Tuning a nanobody against Immunity protein 8

The starting design is a 122-residue nanobody that sits against Immunity protein 8, from Enterobacterales, using its CDR loops and part of its framework. All structures here are computed, and every effect on binding is judged from those models rather than measured.

The target sequence: MNIELKGLRSLETEDSLINYWPTDPANFGCWIRAMIGPDDQDGAEAFDMLVCTPGWLQNELASNKALSGKGMIIVEEYDYDEILSYVEKKVIACNDSDWSKAAIKLSRFSFWEYEDYQP

The starting nanobody: QWQLVESGGGLVQAGGSLRLSCTASGFTGPVVLMGWYRQTAGNEREWVAFINIGGYAAYADSVKGRFTISRDNAKNTVYLQMNSLKPEDTAVYYCATRVQDPENPLRGTLYWGQGTPVTVSS

Predicted structure:
């Protein structure tokens, strides 16, 4: 099963990430939502990641003793094309025999909306 | 065929003002971001300002309070009003636009103008 990125948006603005520009591209933290699903089907599930800079992390650590690195994409400055390329590369690497296995792989570097879901 | 038509550059005394404009035409997708970078000799291009289709603007720290970016979506034209110019603002200013691919909304290409020289004399 091949999976694909179907949408990418900012949770800060709730708009497509291609329309997003941070107030300071060299010092920001932006939660993004990737919509990912099988390439031969309609539908997608949400996988959230935090794109941030080292300066932003340093400011966050001033308020918190520690931060988890799960779901972080650390960049020197905001660049939409680089963020998109990184996420697409990670998504392709999560191809598997079925969606459940692919989604588990995706959840290793993101926050999957159904990570703890039990039917 | 797509075009980016820039105007408004030139030579100005320190403390003076210039207004740059850039009109995008002939693109097959939406023009989602418009703005400027600038480049001095021997350096990489430096981001100056961007404005998105909704009118939200962002500025580099070095120009905040002196430069104002605005956009006319009907004309696909972006303006940079540069006030209180300093010799450090001397550069070639490049119009930059991100055009979304109409067949793949995740994809967009950043297109560059030819560059507009701005010289601020002391």

Numbering runs sequentially along each chain, not by an antibody scheme. The binder's W47 and F50 rest against target W21. In CDR3, R98 and R107 form salt bridges with target D81 and E88, while L106 lies against target L5, G7, L8 and L84. Each step mutates the template, meaning the best design so far, and is compared with it.

Q: Would you expect A58T to help this binder engage the target?

A: Yes, it is predicted to help. In CDR2, alanine only grazes target W21, P22 and T23, whereas threonine settles against T23, probably because it reaches a little farther. A58T joins the template.

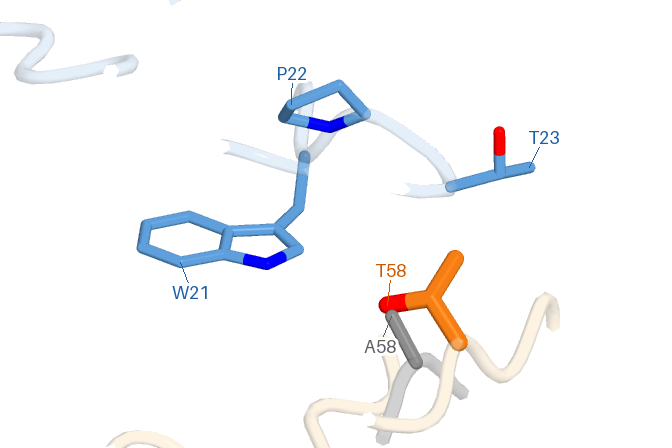
A58T beside target W21, P22 and T23, with the old side chain gray, the new one orange and target residues blue. Here and below, any dashes link polar atoms that lie close in one sampled model; some don't hold up in repeat predictions, and the text doesn't count them.

Q: Could you say whether the binder attaches better after T58M and P105I?

A: No, it is predicted to attach far less well. Methionine trades threonine's contact with target T23 for one with W21. In CDR3, isoleucine stays peripheral, like the proline it replaces. Neither mutation can be blamed individually, and both are dropped.

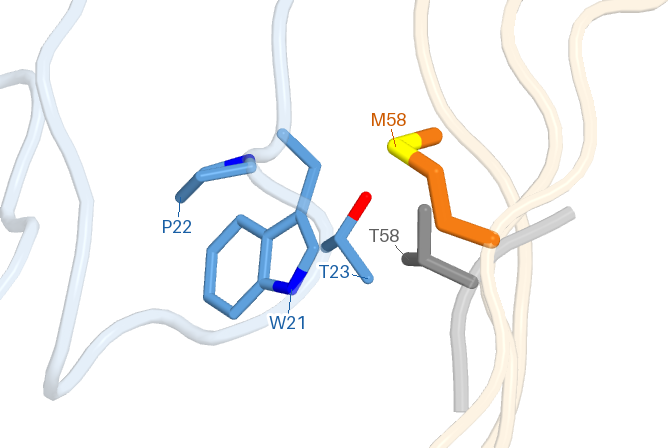
T58M beside target W21, P22 and T23.

Q: V32L would impair recognition of the target. True?

A: Not true; predicted recognition improves. This CDR1 residue keeps its contact with target I18 and gives up N19. Meanwhile, binder N52 moves against target N19, binder I53 gains a backbone hydrogen bond to it, and binder T58 reaches target P22. CDR3 loses some contact with target I18 and L8, so the benefit may come from better seating of CDR2. V32L is kept.

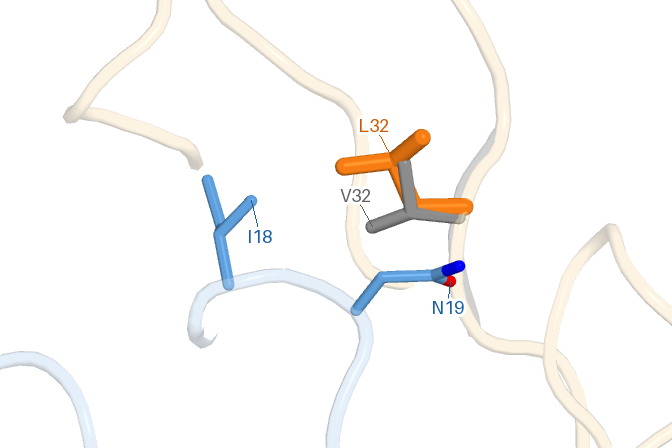
V32L beside target I18 and N19.

Q: Which direction does affinity move with L106I?

A: Downward, in the model. Both side chains touch target L5, G7 and L84, and the backbone hydrogen bond to target Y80 survives. Elsewhere, binder N52 loses its hydrogen bond to target N19 and binder R107 leaves target L84, although binder R98 gains a salt bridge to target D81. Branching nearer the backbone may shift the fit. Leucine stays.

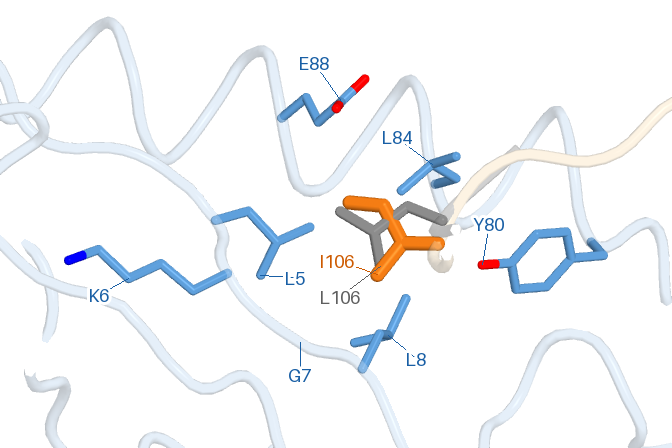
L106I among target L5, G7, L8, Y80 and L84.

Q: Can you help me understand how N52H affects recognition?

A: Predicted recognition suffers badly. In CDR2, asparagine lies against target N19 and hydrogen-bonds to its backbone. Histidine keeps the contact without the bond, and the neighbouring binder I53 also loses its backbone bond to N19. The ring probably cannot match the smaller amide's geometry. The template keeps N52.

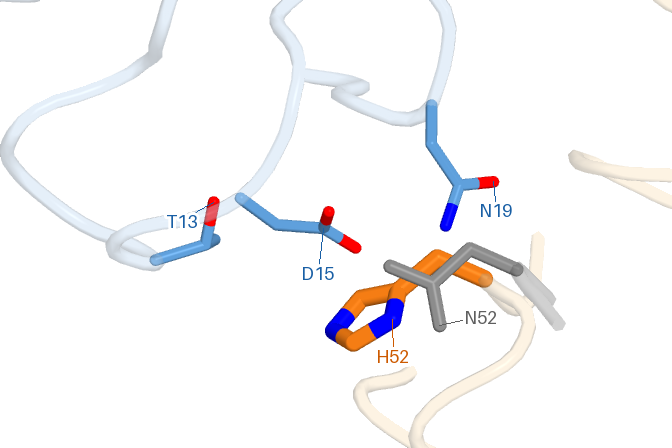
N52H near target T13, D15 and N19.

Q: Is L33S harmful or helpful to the complex?

A: Very harmful, by prediction. This CDR1 leucine leans on target W21, while serine finds no stable partner. Binder I53 again loses its bond to target N19. A small polar side chain probably leaves a gap where hydrophobic bulk is needed, and the mutation is dropped.

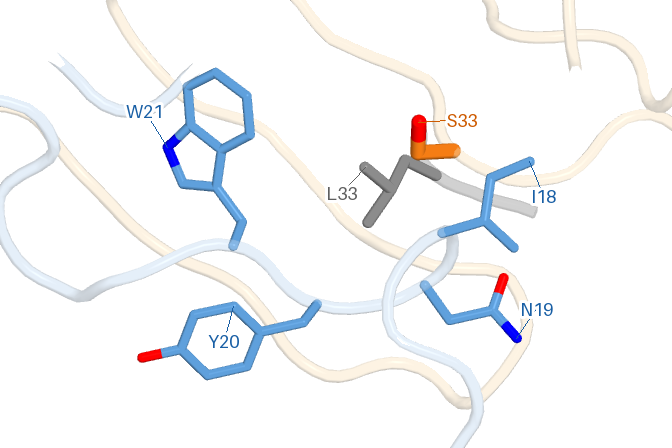
L33S beside target I18, N19, Y20 and W21.

Q: Would you expect Y56R and G108Y together to help engagement?

A: Yes, the model says they should. In CDR2, a loosely placed tyrosine becomes an arginine that forms a salt bridge with target E12 and hydrogen-bonds to the backbone of target W21. In CDR3, where glycine offers almost nothing, tyrosine covers target I18, Y80 and D81 and hydrogen-bonds to D81. Both look useful, but this step cannot divide the credit. Both enter the template.

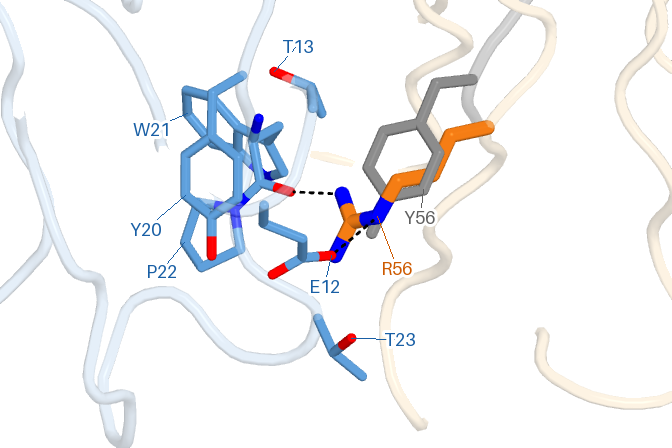
Y56R near target E12, W21 and T23.

Q: Does the binder attach better after the reversal L32V?

A: No, it is predicted to attach less well. Valine meets target I18 and N19 just as leucine does, but binder R98 loses contact with I18. As before, leucine's advantage seems to lie in how other binder residues settle. L32 stays.

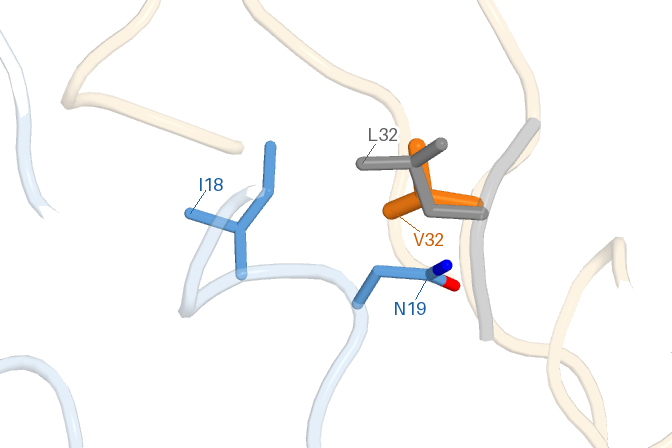
L32V beside target I18 and N19.

Q: L33I would impair recognition. True?

A: Not true; predicted recognition holds about steady. Isoleucine keeps target N19 and exchanges W21 for Y20, while binder Y108 loses its contact and hydrogen bond with target D81. Set beside the serine result, this suggests that hydrophobic bulk at position 33 matters more than exact shape. The template is unchanged.

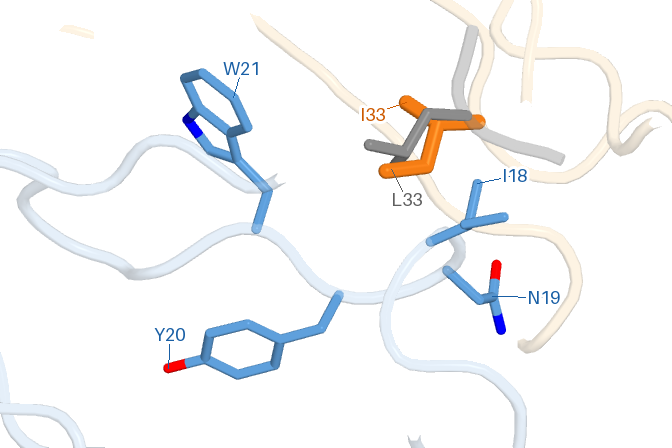
L33I beside target I18, N19, Y20 and W21.

Q: Which way does affinity go with T58I?

A: Computed affinity goes down. Threonine now touches target W21 and T23, and so does isoleucine, though binder L33 loses contact with target N19. The local contacts explain little, but a small, partly polar residue may suit this spot better. T58 stays.

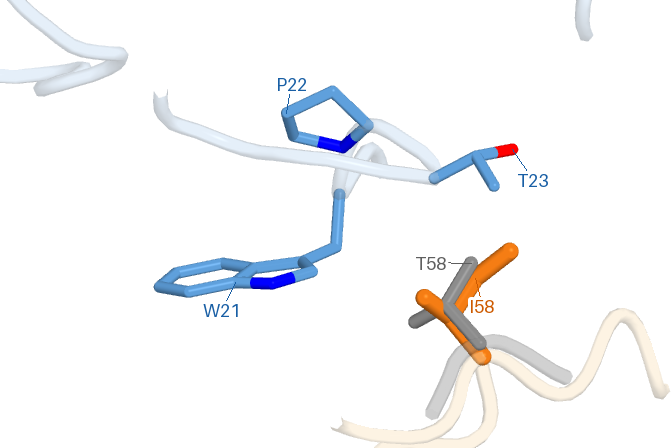
T58I beside target W21, P22 and T23.

Q: I wonder what R107E does to recognition of the target?

A: It looks essentially the same in the model. The arginine's starting salt bridge is already gone in this template, where it only skims target I18 and E88. Glutamate merely brushes I18. Such loose contact probably explains why reversing the charge matters so little. The template keeps R107.

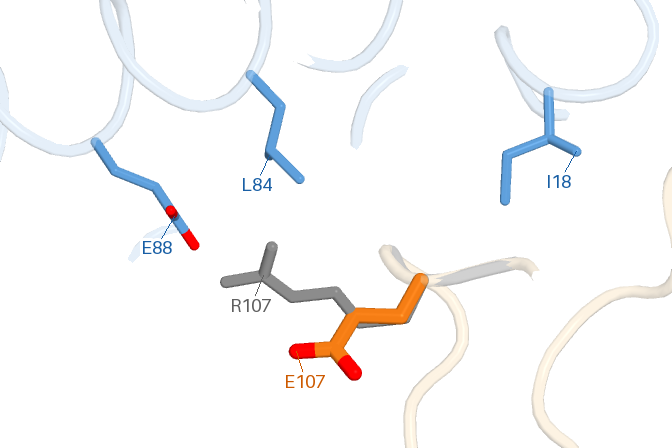
R107E near target I18, L84 and E88.

Q: Is G54L helpful or harmful to the complex?

A: Harmful, the prediction says. This CDR2 glycine hardly reaches target N19, and leucine adds only a glancing approach to target T13. The contacts do not explain the loss, though the loop may need glycine's backbone freedom. G54 stays.

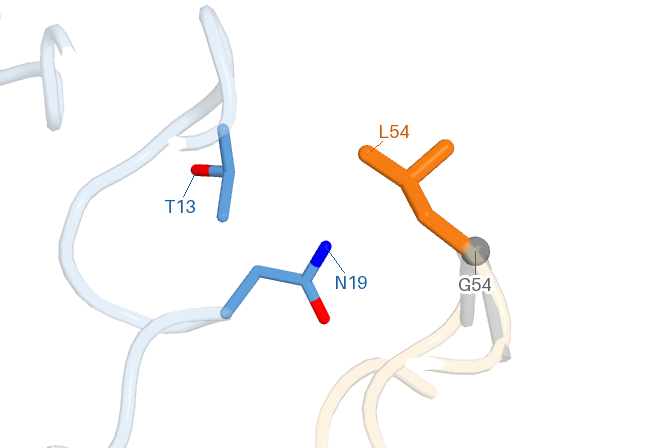
G54L near target T13 and N19.

Q: Would you expect R56Y with Y108S to help the binder engage?

A: No, the pair is predicted to hinder engagement. Tyrosine at 56 gives up the salt bridge to target E12 and the bond to target W21. Serine at 108 keeps target I18 but loses Y80 and D81. Either loss could be responsible, and neither mutation is kept.

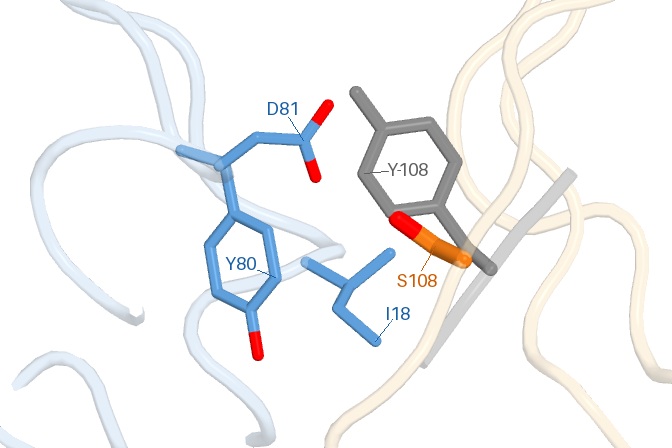
Y108S beside target I18, Y80 and D81.

Q: Could you say whether attachment improves after R56Y and Q100S?

A: No, modelled attachment is much weaker. Tyrosine hydrogen-bonds to target T23 but again forfeits arginine's links to E12 and W21. In CDR3, position 100 has only marginal contact before and after. That casts suspicion on R56Y, although Q100S could affect its own loop. The template stands.

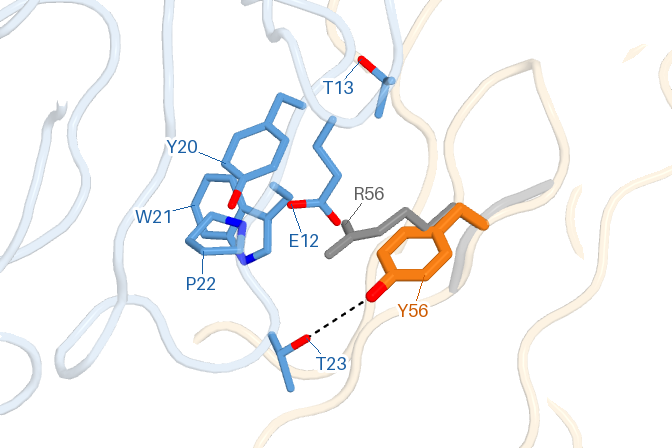
R56Y near target E12, W21 and T23.

Q: L33I with Y108G would impair recognition. True?

A: True, predicted recognition is impaired. Isoleucine holds target W21 but loses N19, and glycine gives up the ring's contacts with target I18, Y80 and D81, along with its hydrogen bond. Because L33I alone is roughly neutral, removing the tyrosine is the likelier cause. Both mutations are dropped.

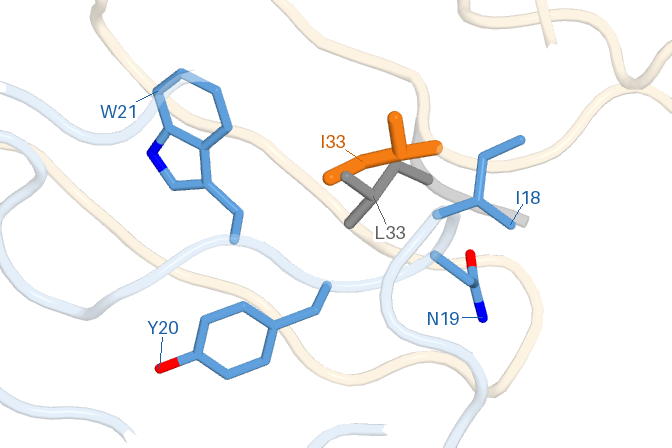
L33I beside target I18, N19, Y20 and W21.

The best design carries V32L, Y56R, A58T and G108Y. It is predicted to bind far better than the start, and its interface is modelled with confidence.

Its sequence: QWQLVESGGGLVQAGGSLRLSCTASGFTGPVLLMGWYRQTAGNEREWVAFINIGGRATYADSVKGRFTISRDNAKNTVYLQMNSLKPEDTAVYYCATRVQDPENPLRYTLYWGQGTPVTVSS

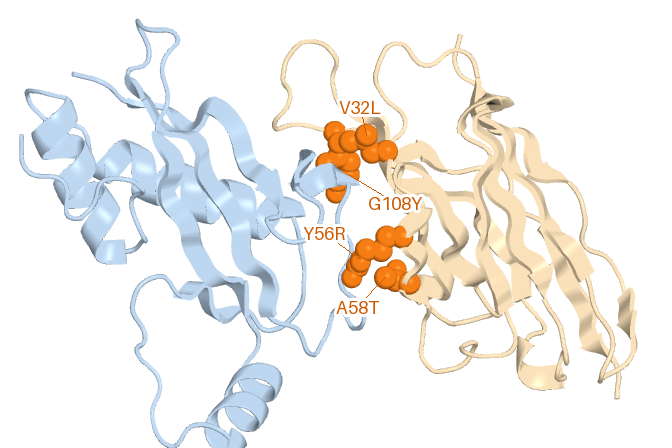
The final complex, with the target pale blue, the binder pale orange and the mutated side chains as orange spheres.

So what does this target want? The predictions favor hydrophobic cover along its stretch from I18 to W21, supplied by leucine at binder position 32, leucine or isoleucine at 33, and the aromatic W47 and F50. In CDR2, they favor asparagine at 52 to bond with the backbone of target N19, glycine at 54, and a compact threonine at 58. Arginine at 56 complements target E12, although it is never changed alone. In CDR3, they favor leucine at 106 against target L5, G7, L8 and L84, and tyrosine at 108 across target I18, Y80 and D81, where the ring may matter more than the hydrogen bond.

Binder position 107 tolerates a charge reversal. The predictions argue against shrinking 32, 33 or 108, adding bulk at 52 or 54, going larger than threonine at 58, and swapping leucine for isoleucine at 106.